Q: The target is a DUF2007 domain-containing protein from Solitalea: METNWIKIYTTHEWYKAELVSHLLEQENLEVVCLNKKDSSYLSFGAIELYVHQKDFTKAIEVIVLNEENPD

The starting design is a 92-residue minibinder: SALAKRLREKSRMALDLRMDNGLSAQEAADVVTAVARALRRRVKKGETSGLFSFAYNQARSTMERQGPRAQELANSPDFMRELASDLAEAFQ

Modelled complex:
């Protein structure tokens, strides 16, 4: 279905959600951000990013290639 | 960006494989994403041996937490070998 939304990124940190969302939008992908955090409990819930199913492989490219772990 | 092209190609193959075998689109997307991210982190640390076995274990771990069909497929060696091969090859 061309309107299927797929969750492709989850984070507890707003700056990561904003950065990834920005990178996806630079690739001309439509992104929906869903905040499931309860502001009273910062360690609970998550921020989720969704893209259309048709954009999955491009989104995964962006996510995977821009993800970094501190060494 | 040879890695980007391989990743897109192999991710598409892996997504199609799982959906053809009865996983929901979200379940398929979740396991492909989880394994690709884990492989990327491992390769960035310079650990480029054993990528197939690593991908296999990551995929199985993810699928064992999904629905009943995913759990059934996680115990299918032929399916899991094909999945792990597709994703590991993106990083070789």
């Amino acid at each position: 279905m061309e309107t299927n939304w797929i969750k492709i990124y989850t984070t507890h940190e707003w700056y990561k959600a904003e950065l990834v969302s920005h990178l996806l939008e630079q690739e001309n992908l439509e992104v929906v951000c869903l905040n499931k955090k309860d502001s009273s409990y910062l360690s609970f819930g998550a921020i989720e990013l969704y893209v259309h199913q048709k954009d999955f492989t491009k989104a995964i490219e962006v996510i995977v290639l821009n993800e970094e772990n501190p060494d | 960006s040879a890695l980007a092209k391989r990743l897109r190609e192999k991710s598409r193959m892996a997504l199609d494989l799982r959906m053809d075998n009865g996983l929901s689109a979200q379940e398929a997307a979740d396991v492909v994403t989880a394994v690709a991210r884990a492989l990327r982190r491992r390769v960035k640390k310079g650990e480029t041996s054993g990528l197939f076995s690593f991908a296999y274990n990551q995929a199985r771990s993810t699928m064992e937490r999904q629905g009943p069909r995913a759990q059934e497929l996680a115990n299918s060696p032929d399916f899991m070998r094909e999945l792990a091969s597709d994703l590991a090859e993106a990083f070789q």

How does it sit on the target?

A: It uses two helices. On helix 1, Leu3, Ala4, Leu7, Arg8, Arg12 and Leu15 follow the target's helix from Leu65 back to Phe56. On helix 2, Gln26 hydrogen-bonds to a target strand, Ala29, Val32 and Thr33 cover the target's Ile6, Phe56 and Ile60, and Arg37 and Arg40 reach its Glu67 and Val64. These structures, and whether binding rises or falls with each mutation, are computed predictions that no measurement has checked.

Q: What does R8Y/R37S do to the binder?

A: Computed binding goes down sharply. Binder Arg8 and Arg37 form salt bridges with target Glu61 and Glu67, and neither tyrosine nor serine has the charge to replace them. That is a plausible cause, but the variant has no reliable placement, and the two effects cannot be separated.

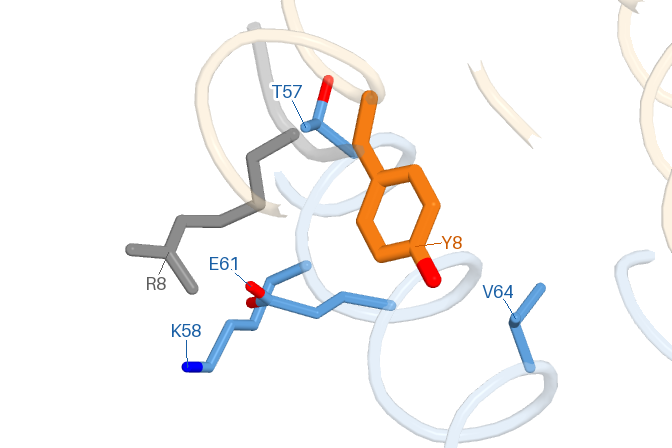
R8Y is shown with the old side chain in gray, the new one in orange, and target Thr57, Lys58, Glu61 and Val64 in blue. Each close-up shows one of several predicted models, with close polar atoms joined by dashes; only those that persist from model to model count as bonds in the text.

Q: And R40Q, on helix 2?

A: Computed binding holds about level. Glutamine lies against target Val64 as arginine does, suggesting that this contact needs no charge. Elsewhere, binder Lys44 gains a hydrogen bond to the backbone of target Glu67, while binder Arg8 stops resting on target Lys58. The start remains the working design.

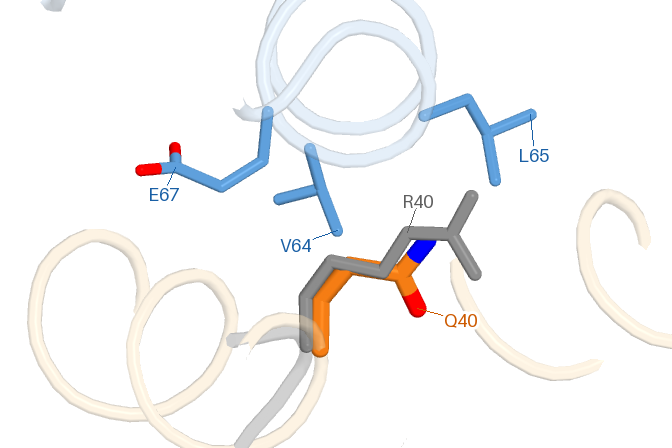
R40Q is shown beside target Val64, Leu65 and Glu67.

Q: How does R8K/M19R/V32A fare?

A: It sends computed binding far down, and no dependable complex emerges. Lysine keeps the charge that binder Arg8 offers target Glu61 but has less reach, alanine offers target Phe56 less surface than valine, and arginine adds a charge where binder Met19 only grazes target Gln53. Any of these could contribute.

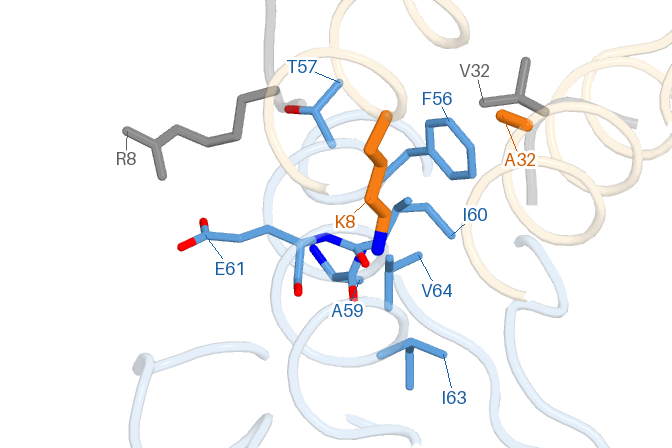
R8K and V32A, with the variant laid onto the earlier design's pose, appear near target Phe56, Thr57, Ile60 and Glu61.

Q: What about Q26W/R37W?

A: Computed binding goes down a long way. Bulky rings replace the glutamine that bonds to the backbone of target Lys7 and the arginine that meets target Tyr9 and Glu67. Lost polar contacts or crowding may be responsible, though where the tryptophans would settle is uncertain.

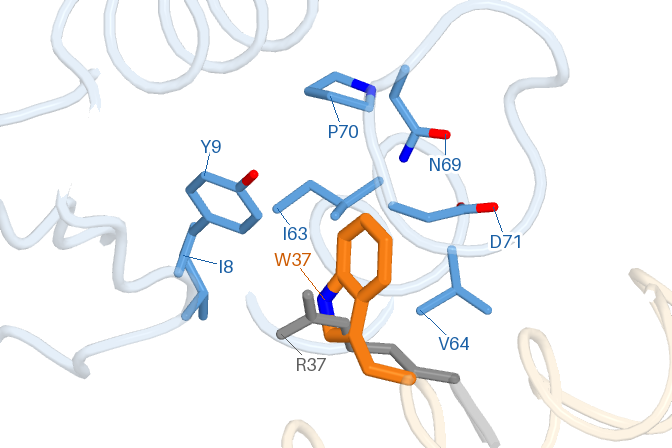
R37W is drawn with target residues including Ile8, Tyr9, Ile63 and Val64.

Q: And Q26E alone?

A: This single mutation takes computed binding steeply down, leaving no trustworthy placement. Glutamate is nearly the same shape as glutamine, but it is charged and lacks the amide's hydrogen-bond donor. The likely lesson is that binder Gln26 donates to the backbone of target Lys7, where a carboxylate would face a carbonyl oxygen it cannot pair with.

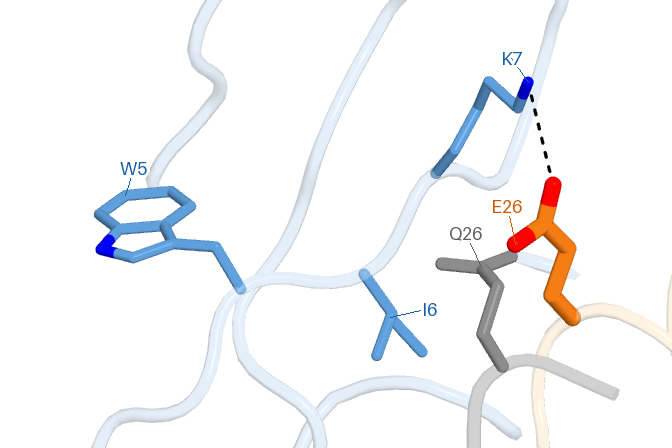
Q26E is shown with target Trp5, Ile6 and Lys7.

Q: What happens with A4I, near the start of helix 1?

A: Computed binding goes down. Alanine rests against target Glu61, whereas isoleucine touches target Leu65 instead, and binder Leu7 loses its own contact with that leucine. The larger side chain seems to displace a neighbour's interaction.

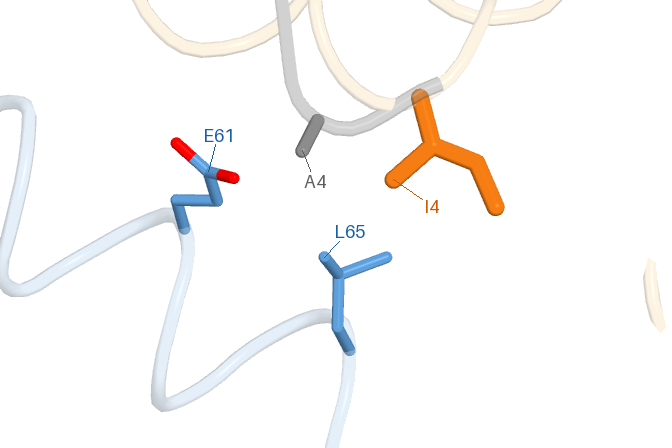
A4I appears next to target Glu61 and Leu65.

Q: What happens with V32I, on helix 2?

A: Computed binding goes up, and this variant becomes the working design. Both side chains meet target Phe56. Isoleucine keeps valine's branched, nonpolar character and adds one carbon, so it probably fills the space beside the ring more completely.

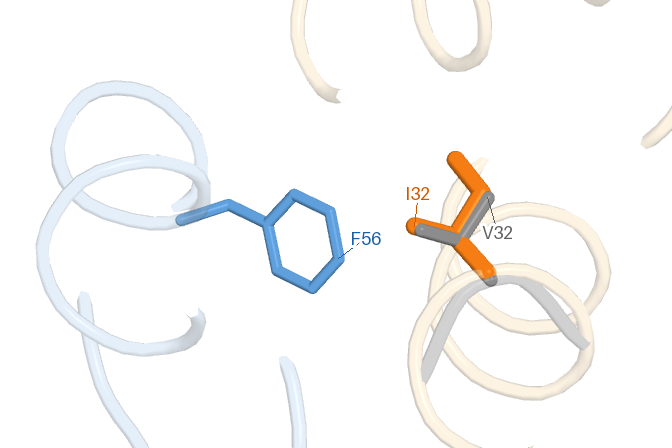
V32I appears next to target Phe56.

Q: How about adding A4V/D30E/R37W?

A: Down goes computed binding, by a wide margin, and the new contacts cannot be read with confidence. Tryptophan cannot keep binder Arg37's salt bridge to target Glu67. Valine also adds bulk beside target Glu61, and glutamate lengthens an acidic side chain that only brushes target Lys7, so the blame may be shared.

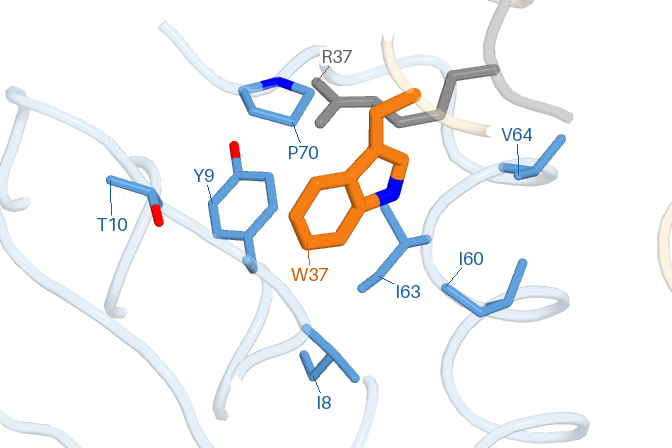
R37W is shown among target residues including Tyr9, Ile60, Ile63 and Val64.

Q: What comes of T33I/A36L, both on helix 2?

A: The pair moves computed binding up, and both join the working design. Binder Thr33 touches only target Ile60, while isoleucine reaches the target's Ile8 and Phe56 too, plausibly because a wholly nonpolar side chain suits that patch. Binder Leu36 skims target Ile60 and Val64, where alanine skims only the latter. Binder Arg37 also gains contact with target Ile63 and Glu67, and binder Arg40 with that same glutamate. Neither mutation is tested alone, so the credit stays with the pair.

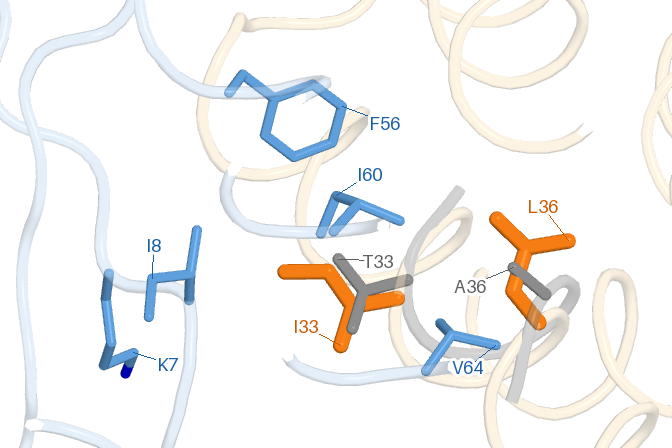
T33I and A36L are drawn with target Lys7, Ile8, Phe56, Ile60 and Val64.

Q: What does R8Y do by itself?

A: It brings computed binding down. Tyrosine keeps the contact with target Thr57 and leans on target Lys58, but loses the salt bridge to target Glu61. That bridge apparently outweighs the cost of holding arginine near the target's positive lysine.

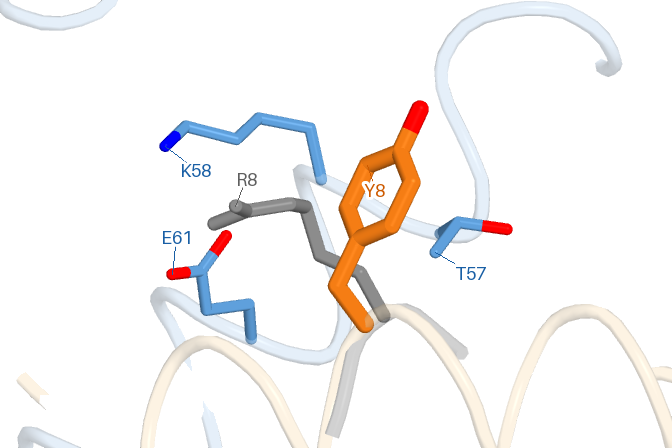
R8Y is shown beside target Thr57, Lys58 and Glu61.

Q: And L15F/P68E/E82R?

A: With these, computed binding goes up, and all three are carried forward. On helix 1, leucine contacts target Phe56, while phenylalanine spans the target's Ile6, Gln53 and Phe56. A broad ring may cover this surface better. Binder positions 68 and 82, on helices 4 and 5, make no lasting target contact before or after, but an indirect contribution cannot be excluded.

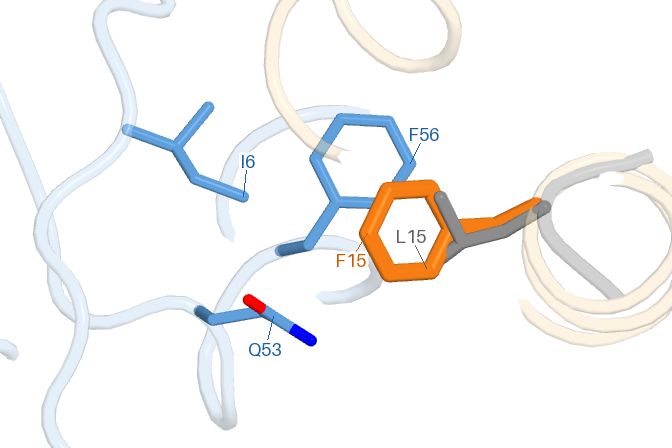
L15F is shown with target Ile6, Gln53 and Phe56.

Q: How does Q26F/A29Y turn out?

A: Computed binding goes down heavily, with no convincing bound arrangement. Phenylalanine cannot reproduce glutamine's hydrogen bond to the backbone of target Lys7, and tyrosine may be too large for the spot where binder Ala29 meets target Phe56.

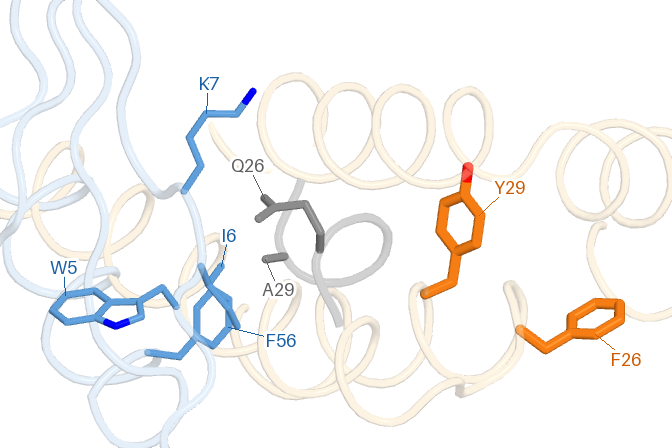
Q26F and A29Y, with the variant laid onto the earlier design's pose, appear with target Trp5, Ile6, Lys7 and Phe56.

Q: What about S11D/I33E/K44R?

A: Computed binding ends up far down, and the variant's position is unresolved. Glutamate puts a charge where binder Ile33 meets target Ile8, Phe56 and Ile60, which is probably costly. However, aspartate also adds charge where binder Ser11 lightly touches the target helix, and arginine replaces the lysine bonded to the backbone of target Glu67.

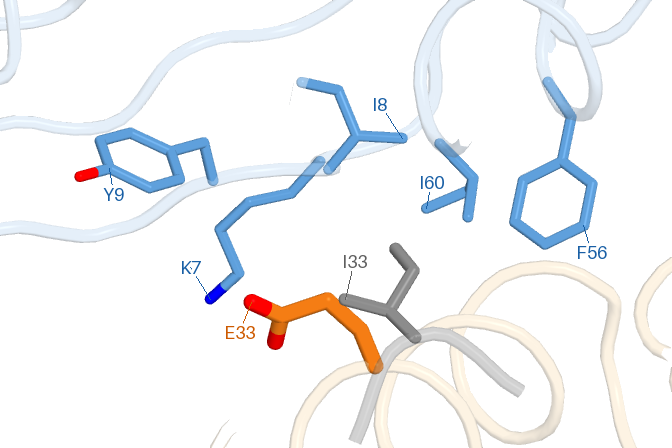
I33E is drawn with target Lys7, Ile8, Tyr9, Phe56 and Ile60.

Q: And A4S/R12Q, on helix 1?

A: Computed binding is essentially unchanged, so the working design stays as it is. Serine keeps alanine's contact with target Glu61 and adds a hydrogen bond to it, while glutamine touches target Thr57 as arginine does. The new bond may merely replace one to water, or the two mutations may offset each other.

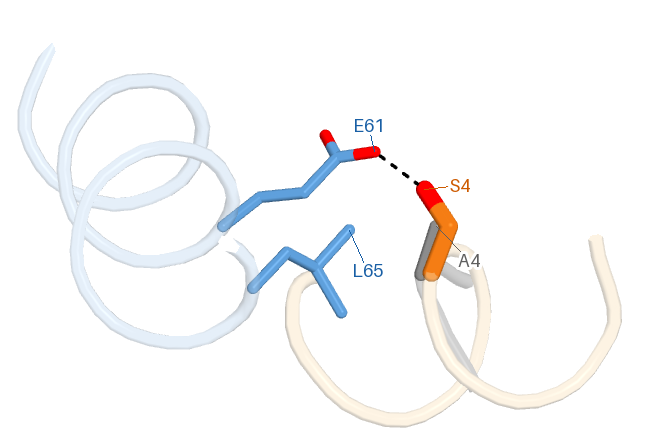
A4S appears beside target Glu61 and Leu65.

Q: What is the result of L7Y/A25V/Q26L?

A: It is a large step down in computed binding, with no reliable complex to inspect. Tyrosine brings a bigger, partly polar group to binder Leu7's place against target Val64 and Leu65. Valine enlarges a residue at the fringe of target Ile6 and Gln53, and leucine's side chain cannot hydrogen-bond to target Lys7. That loss would fit the other Gln26 variants, although it is not isolated here.

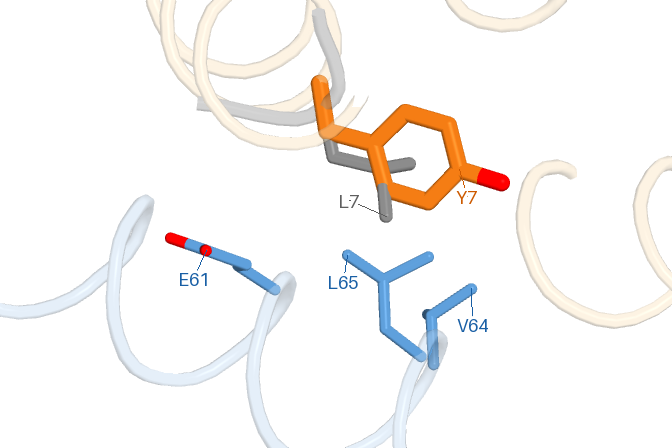
L7Y is shown with target Glu61, Val64 and Leu65.

Q: How does I33E/R40L/K44Y compare?

A: Computed binding goes down greatly, and the docking is again uncertain. Glutamate replaces the isoleucine in the nonpolar patch, while binder Arg40 and Lys44 give up their positive charges next to target Glu67. Both burying a charge and losing that attraction are plausible causes.

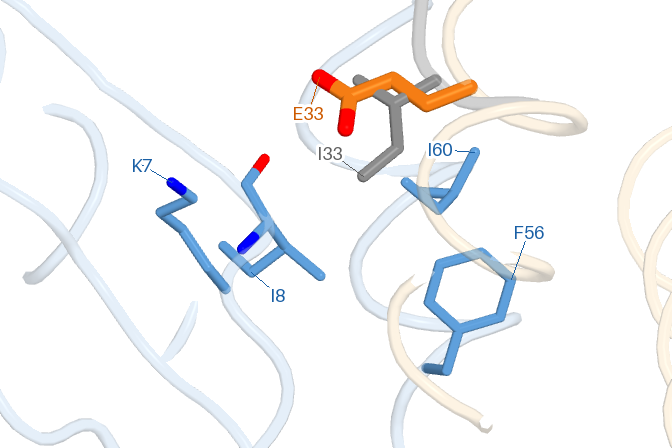
I33E appears with target Lys7, Ile8, Phe56 and Ile60.

Q: Which design comes out best overall?

A: The one carrying L15F/V32I/T33I/A36L/P68E/E82R, whose computed binding is far above the start's and whose interface is confidently predicted: SALAKRLREKSRMAFDLRMDNGLSAQEAADVIIAVLRALRRRVKKGETSGLFSFAYNQARSTMERQGERAQELANSPDFMRRLASDLAEAFQ

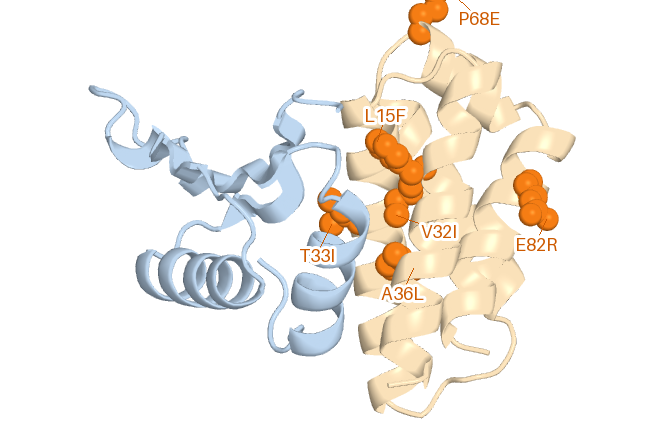
The final complex is shown with the target in pale blue, the binder in pale orange, and side chains that differ from the start as orange spheres.

Q: So what does this target want from a binder?

A: The predictions favor a well-filled nonpolar centre, with binder Phe15, Ile32 and Ile33 around target Phe56 and the neighbouring isoleucines, though only Ile32 is supported by a single mutation. Beside it, they favor glutamine at binder position 26 to bond with the backbone of target Lys7. They also favor positive partners for the target's glutamates: binder Arg8 for Glu61, and binder Arg37 for Glu67, where binder Arg41 forms another salt bridge in the final design. Binder Leu3 and Leu7 cover target Leu65, with a small alanine or serine preferred at position 4, while positions 12 and 40 tolerate glutamine in the variants tried.

The predictions argue against replacing Gln26, giving up the salt bridges, or putting a bulky branched residue at position 4. Less directly, since other mutations accompany it each time, they also argue against glutamate at position 33, in the nonpolar centre.